# Fitting a minibinder to a DinB family protein

Our target is a DinB family protein from Flavobacteriales, or possibly one domain of it: MNKDESVYVILHEILTEQQELLQKVSTEIYTHQIPSLDNSTIGGHTRHIIEFLEILRNSYHTNQINYDERQRNLELEKNPEKAMEVIFEILSNIDLPNKNLILKQTVGTVSLEIPTNFYRELLYNIEHCIHHQALIKVAFNEMKMSHLLNKNFGIAPSTIQYRETQNLN

We start from this 66-residue minibinder: SNEEYRKLFKKVAKKLFKKYVKTAIKFRLIYFIVLMLSGDAEKAYEEAKASLSEEELRQVEEVAAE

Predicted structure:
């Protein structure tokens, strides 16, 4: 395995854990407002993860990436089945060769253009996803539903070899 | 060919997801891990199938025949 390609293994693992969580929650749980998280919902955090990845994926065709330009799809926030579907499509189409990109960002009135590349932004998205998963973990703790989470949910997974994780036949 | 198996996987995985979501998620994860480790889409497809339970494999074969 190419070392640079290991970021895809990490991304697939943490998003698969997200999909497994979404299979276990009702719409009522998914949209429940969590007071300690400023009334945000599991659905809102899930939508945020997805939208950043969609922006990254779309940047491949324009060579530019701007996370401030995401289109908010409120269905993702309210419908866990739709969220699972979109995650599945992202994971089916994310294994692209590295390429140079320009990150565009406005800070106050200042417009920045920062050289970056697709793999660096994948790493950012992995950290961003783990951040929101940690907040989702807080949500489950407050609802007293932590038993539904995989043990390492919201924690950067260790590297997994196919044979070590799936059975050594 | 590699391209033929990549197309086969995408077709089967999409159909599997619409009908057997849990199996689809497992099948895709194993396929992708083997593909990244080996660069071989045929190996990835066949090893992903081999890692499934009898019922999961039946589900994959059902949607592949459609």
């Amino acid at each position: 395995m190419n070392k640079d390609e290991s970021v895809y293994v990490i991304l697939h693992e943490i998003l698969t854990e997200q999909q497994e969580l979404l299979q276990k929650v009702s719409t009522e749980i998914y949209t429940h407002q969590i007071p300690s998280l400023d009334n945000s919902t599991i659905g809102g955090h899930t939508r945020h993860i997805i939208e950043f990845l969609e922006i990254l994926r779309n940047s491949y065709h324009t060579n530019q990436i701007n996370y401030d330009e995401r289109q908010r799809n409120l269905e993702l926030e309210k419908n866990p089945e739709k969220a699972m579907e979109v995650i599945f499509e992202i994971l089916s189409n994310i294994d692209l060769p590295n390429k140079n990109l320009i990150l565009k960002q406005t800070v106050g009135t200042v417009s920045l253009e920062i050289p970056t590349n697709f793999y660096r932004e994948l790493l950012y998205n992995i950290e961003h996803c783990i951040h929101h998963q940690a907040l989702i973990k807080v949500a489950f703790n407050e609802m007293k539903m932590s038993h539904l989470l995989n043990k390492n949910f919201g924690i950067a997974p260790s590297t997994i070899q196919y044979r070590e994780t799936q059975n050594l036949n | 060919s590699n391209e033929e198996y990549r197309k086969l996987f995408k077709k089967v995985a999409k159909k599997l997801f619409k009908k057997y979501v849990k199996t689809a998620i497992k099948f895709r994860l194993i396929y992708f891990i083997v593909l990244m480790l080996s660069g071989d889409a045929e190996k990835a497809y066949e090893e992903a199938k081999a890692s499934l339970s009898e019922e999961e494999l039946r589900q994959v074969e059902e949607v592949a025949a459609e």

The site is mostly helical, with one stretch running from target E5 to Q23 and another from E81 to N93. The binder's first helix brings A13 and F17 against target F88. Its second helix also reaches F88, then runs past target Q19, H12 and V9.

All structures and binding changes here come from computation, with nothing measured in the lab. Each candidate mutates the best binder so far, which we call the template.

## The first helix and the region around target F88

We set Y5W against the template, and its predicted binding is about the same. Neither ring makes lasting contact with the target from this spot on the first helix, so we keep the tyrosine.

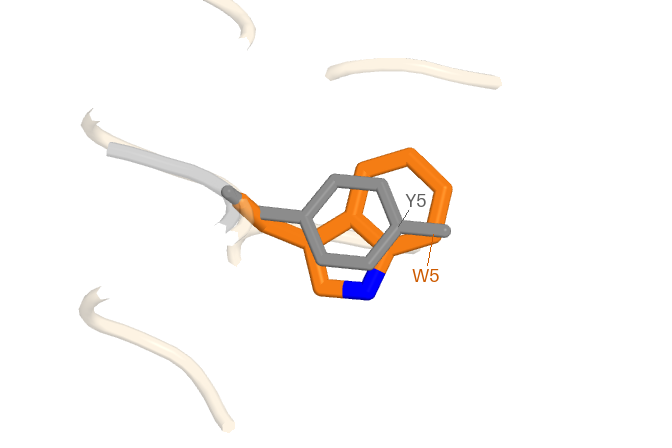
Y5W, with the old side chain gray and the new one orange; target residues, otherwise blue, are too distant to appear. Here and below, any dashes link polar atoms that lie close in one sampled model; a bond that most other predictions lack is treated as absent in the text.

With R28Q, predicted affinity improves greatly. On the second helix, arginine hydrogen-bonds to target T16 and Q19. Glutamine bonds instead to the backbone of target F88, while still resting against F88 and L91. A shorter, neutral side chain may suit this partly hydrophobic spot better. This becomes our template.

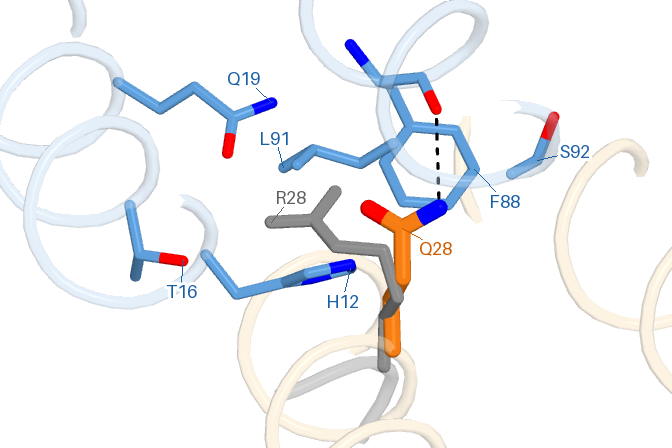
R28Q among target H12, T16, Q19, F88, L91 and S92.

Q28A is expected to weaken the complex severely. Alanine still touches target F88, but loses the backbone bond and the contact with target L91. So glutamine probably contributes something beyond the removal of arginine, and it stays.

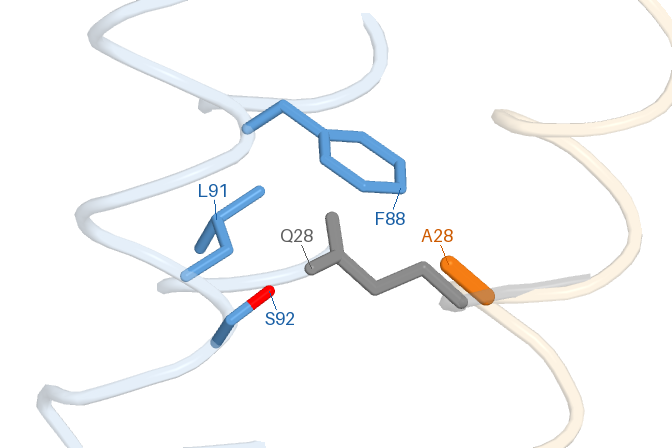
Q28A beside target F88, L91 and S92.

## The second helix along target V9, H12 and Q19

For F32G, predicted binding is lower. Phenylalanine lies against target Y8, H12 and D95, whereas glycine only grazes H12. Lost surface is a likely cause, and glycine also tends to loosen helices. We keep the ring.

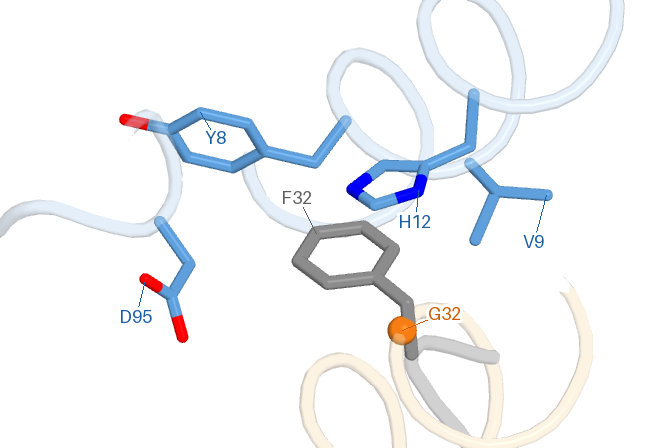
F32G with target Y8, V9, H12 and D95.

The candidate pairing I25M with M36A is judged equivalent in modelled binding. Position 25 extends its reach from target Q19 to E20 and Q23, while position 36 gives up target M1, Y8 and V9 and retains E5. The effects may cancel, or both may be small. The template stands.

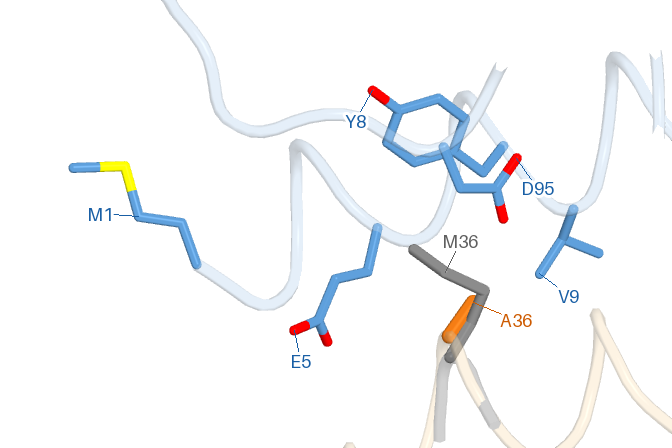
M36A near target M1, E5, Y8, V9 and D95.

Now we compare L29Y plus M36A with the template, and predicted binding is far superior. Tyrosine meets target H12, E13 and T16, just as leucine does. Alanine at 36 only skims the target, and binder I33 gains contact with target V9. Perhaps the broad ring and the smaller residue two turns away let the helix settle better, though neither is tested alone. Both carry forward.

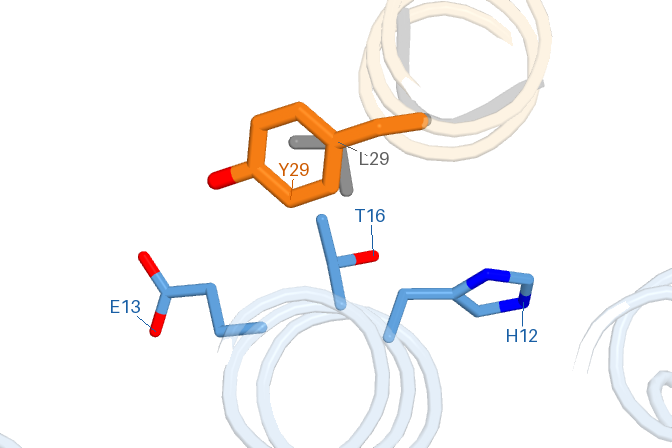
L29Y facing target H12, E13 and T16.

With Y29H, predicted affinity falls sharply. Histidine keeps target T16 but loses H12 and E13, and binder A24 and Q28 no longer nestle against target F88. The smaller, more polar ring seems to unsettle the wider interface, so tyrosine stays.

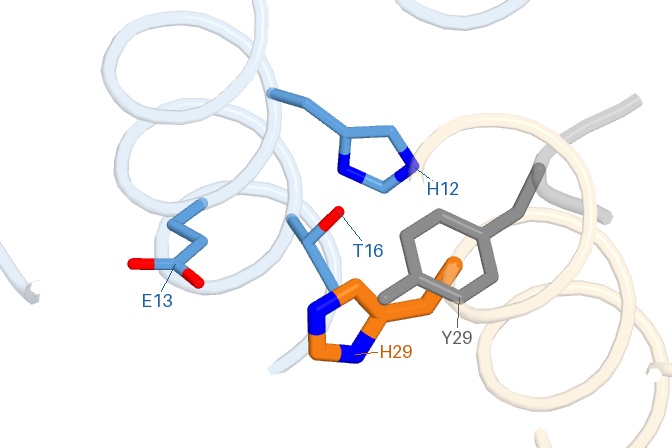
Y29H with target H12, E13 and T16.

## Target E85, Q23 and the patch around E13

F17Y together with V21T is expected to strengthen the complex. On the first helix, tyrosine keeps phenylalanine's contacts with target E85 and F88, gives up M84, and adds a hydrogen bond to the E85 backbone. Threonine brushes target Q23, where valine has no stable contact. The new bond is a plausible explanation, but we cannot separate the mutations. Both join the template.

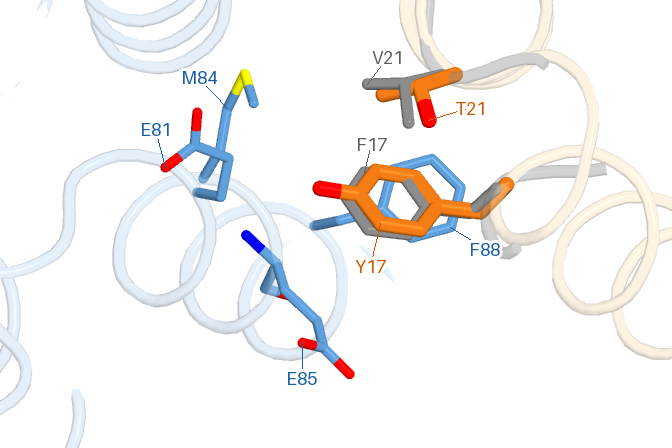
F17Y and V21T, with target E81, M84, E85 and F88.

For Y29W with L37Q, predicted binding is much lower, and we adopt neither. In the template, binder Y29 covers the patch around target E13, and binder L37 meets target M1 and V9. This candidate cannot be placed reliably on the target, so we have no new contacts to interpret.

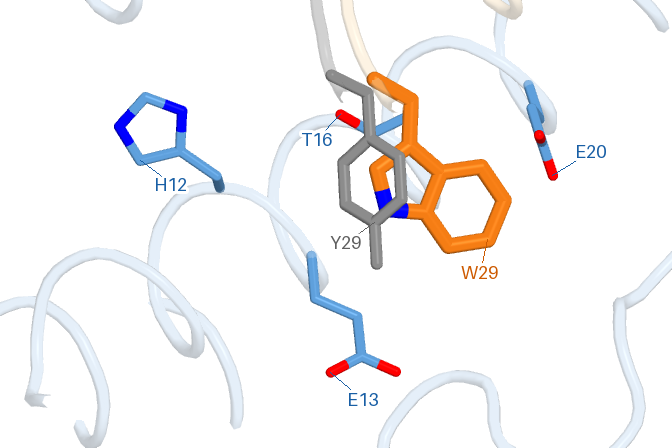
Y29W with target H12, E13, T16 and E20.

T21V plus Y29R is judged far worse in modelled binding. Valine leans on target Q23. Arginine forms salt bridges with target E13 and E20, but loses tyrosine's close fit against H12 and E13. The binder shifts, and its Y17 loses the bond to target E85. The template is unchanged.

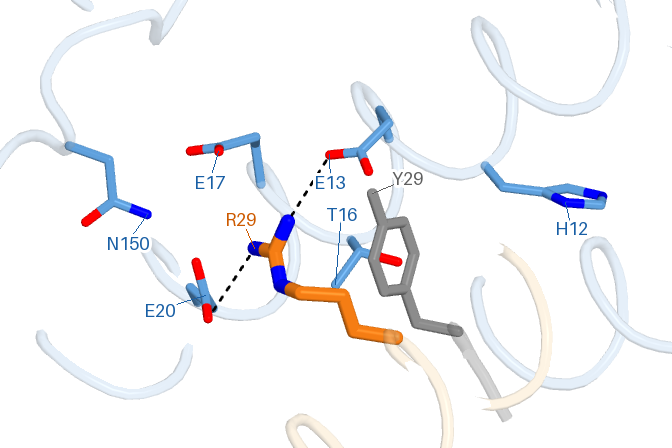
Y29R among target H12, E13, T16, E17, E20 and N150.

Set against the template, Y17A with Y29W has far inferior predicted binding and is dropped. Alanine removes the side chain that bonds to target E85, and tryptophan enlarges the ring facing target H12. Again, no dependable arrangement emerges. Tryptophan is the common suspect, but each time it comes with another mutation.

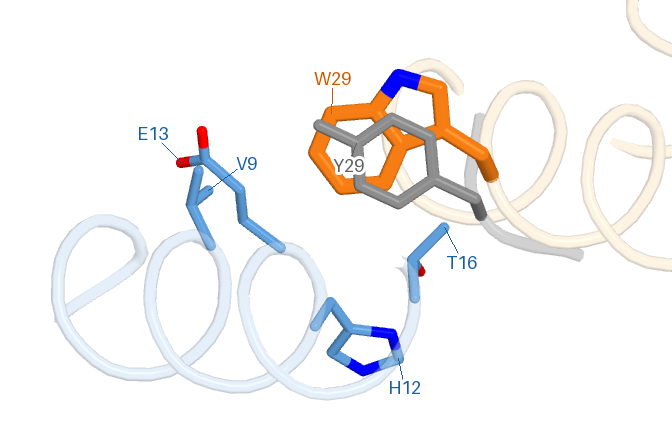
Y29W with target V9, H12, E13 and T16.

With K7E and I25M, predicted affinity diminishes. Position 7, on the first helix, has no persistent target contact with either charge. At 25, methionine keeps target Q19 but trades M84 for Q23. That trade or the charge reversal could be responsible, and we keep neither mutation.

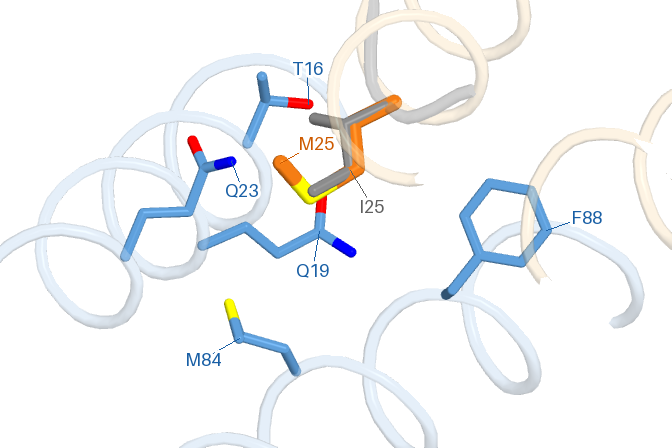
I25M among target T16, Q19, Q23, M84 and F88.

Y29R alone is expected to weaken the complex greatly. The salt bridges to target E13 and E20 return, and once more binder Y17 loses target E85 and binder A24 loses target F88. Pairing charges on an exposed surface apparently cannot replace the fit of tyrosine, which we retain.

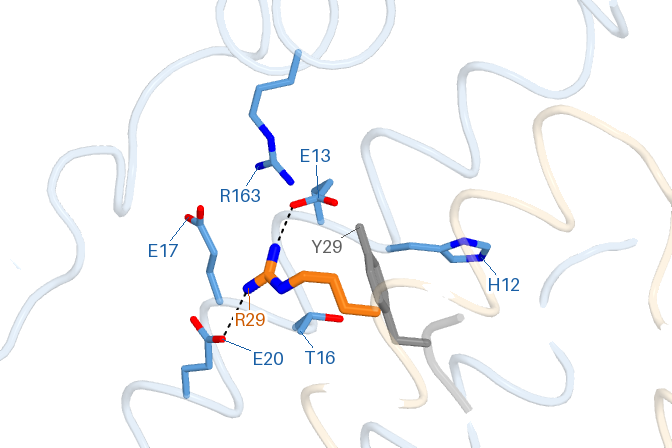
Y29R with target H12, E13, T16, E17, E20 and R163.

## The edges near target Q23 and V9

For T21Y with K22Y, predicted binding is much lower. The original residues, early in the second helix, only graze target Q23. Both tyrosines press against it, and binder Y21 also reaches target M84. These added contacts do not explain the drop. The template stands.

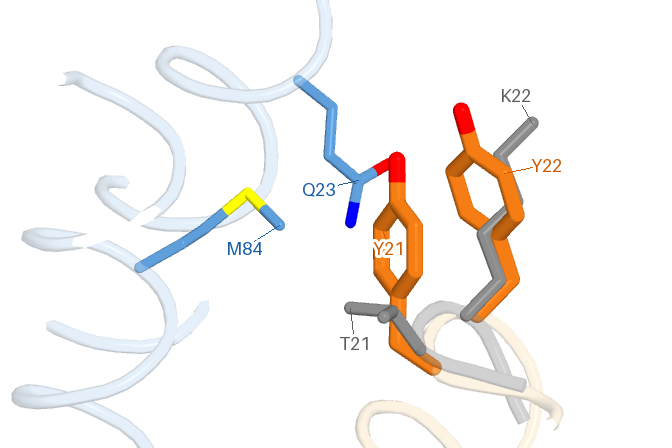
T21Y and K22Y beside target Q23 and M84.

L35E with A36S is judged far worse in computed binding, so we set it aside. Position 35 stays clear of the target, while serine keeps alanine's light contact with target E5, Y8 and V9 and adds D95. Farther away, binder Y17 loses target E85. Making this stretch more polar may disturb the binder's own fold or its seating.

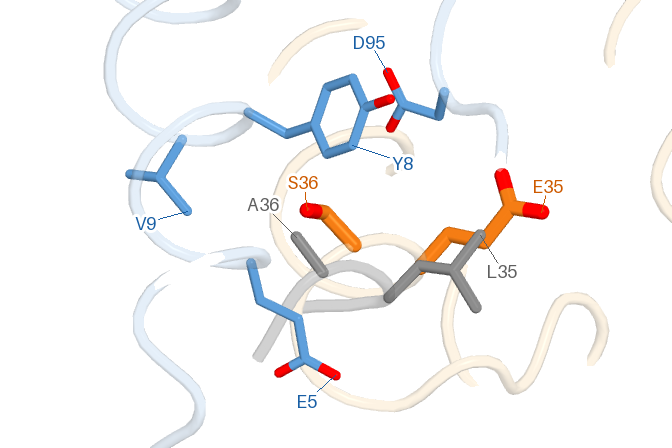
A36S and L35E, with target E5, Y8, V9 and D95.

We compare I33F plus A36N with the template, and predicted binding is far inferior. Phenylalanine meets target V9 as isoleucine does, and asparagine, like alanine, only skims the surface near target Y8. Yet the binder moves, and its Y17 and Q28 lose their bonds to the target backbone. Extra bulk at either position may be levering it aside. Neither mutation is kept.

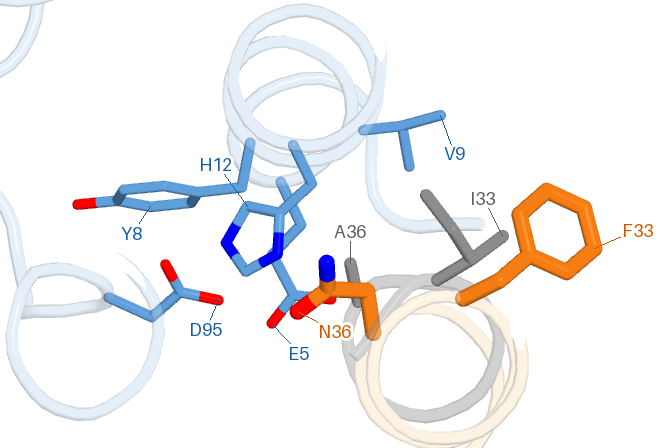
A36N and I33F near target E5, Y8, V9, H12 and D95.

## The whole interface

Our best design carries F17Y, V21T, R28Q, L29Y and M36A, and is predicted to bind far better than the start, with a confidently modelled interface: SNEEYRKLFKKVAKKLYKKYTKTAIKFQYIYFIVLALSGDAEKAYEEAKASLSEEELRQVEEVAAE

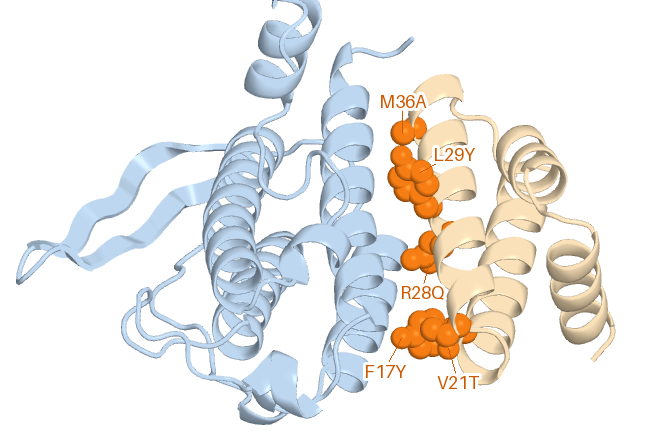
The final complex, with the target pale blue, the binder pale orange and the side chains that differ from the start as orange spheres.

So what does this target want? The predictions favor a binder that surrounds target F88 and hydrogen-bonds to the backbone there, using glutamine at 28 and tyrosine at 17, the latter supported only in combination with threonine at 21. They favor tyrosine at 29 across target H12, E13 and T16, with phenylalanine retained at 32. Binder A13, A24, I25, I33 and L37 supply the surrounding nonpolar contacts, and a small alanine serves at 36.

The predictions disfavor arginine or alanine at 28, histidine or arginine at 29, and glycine at 32. Paired mutations also suggest caution with tryptophan at 29, large rings at 21 and 22, and added bulk or polarity at 33, 35 and 36. Above all, they favor preserving the fit around target E85 and F88 over collecting new contacts elsewhere.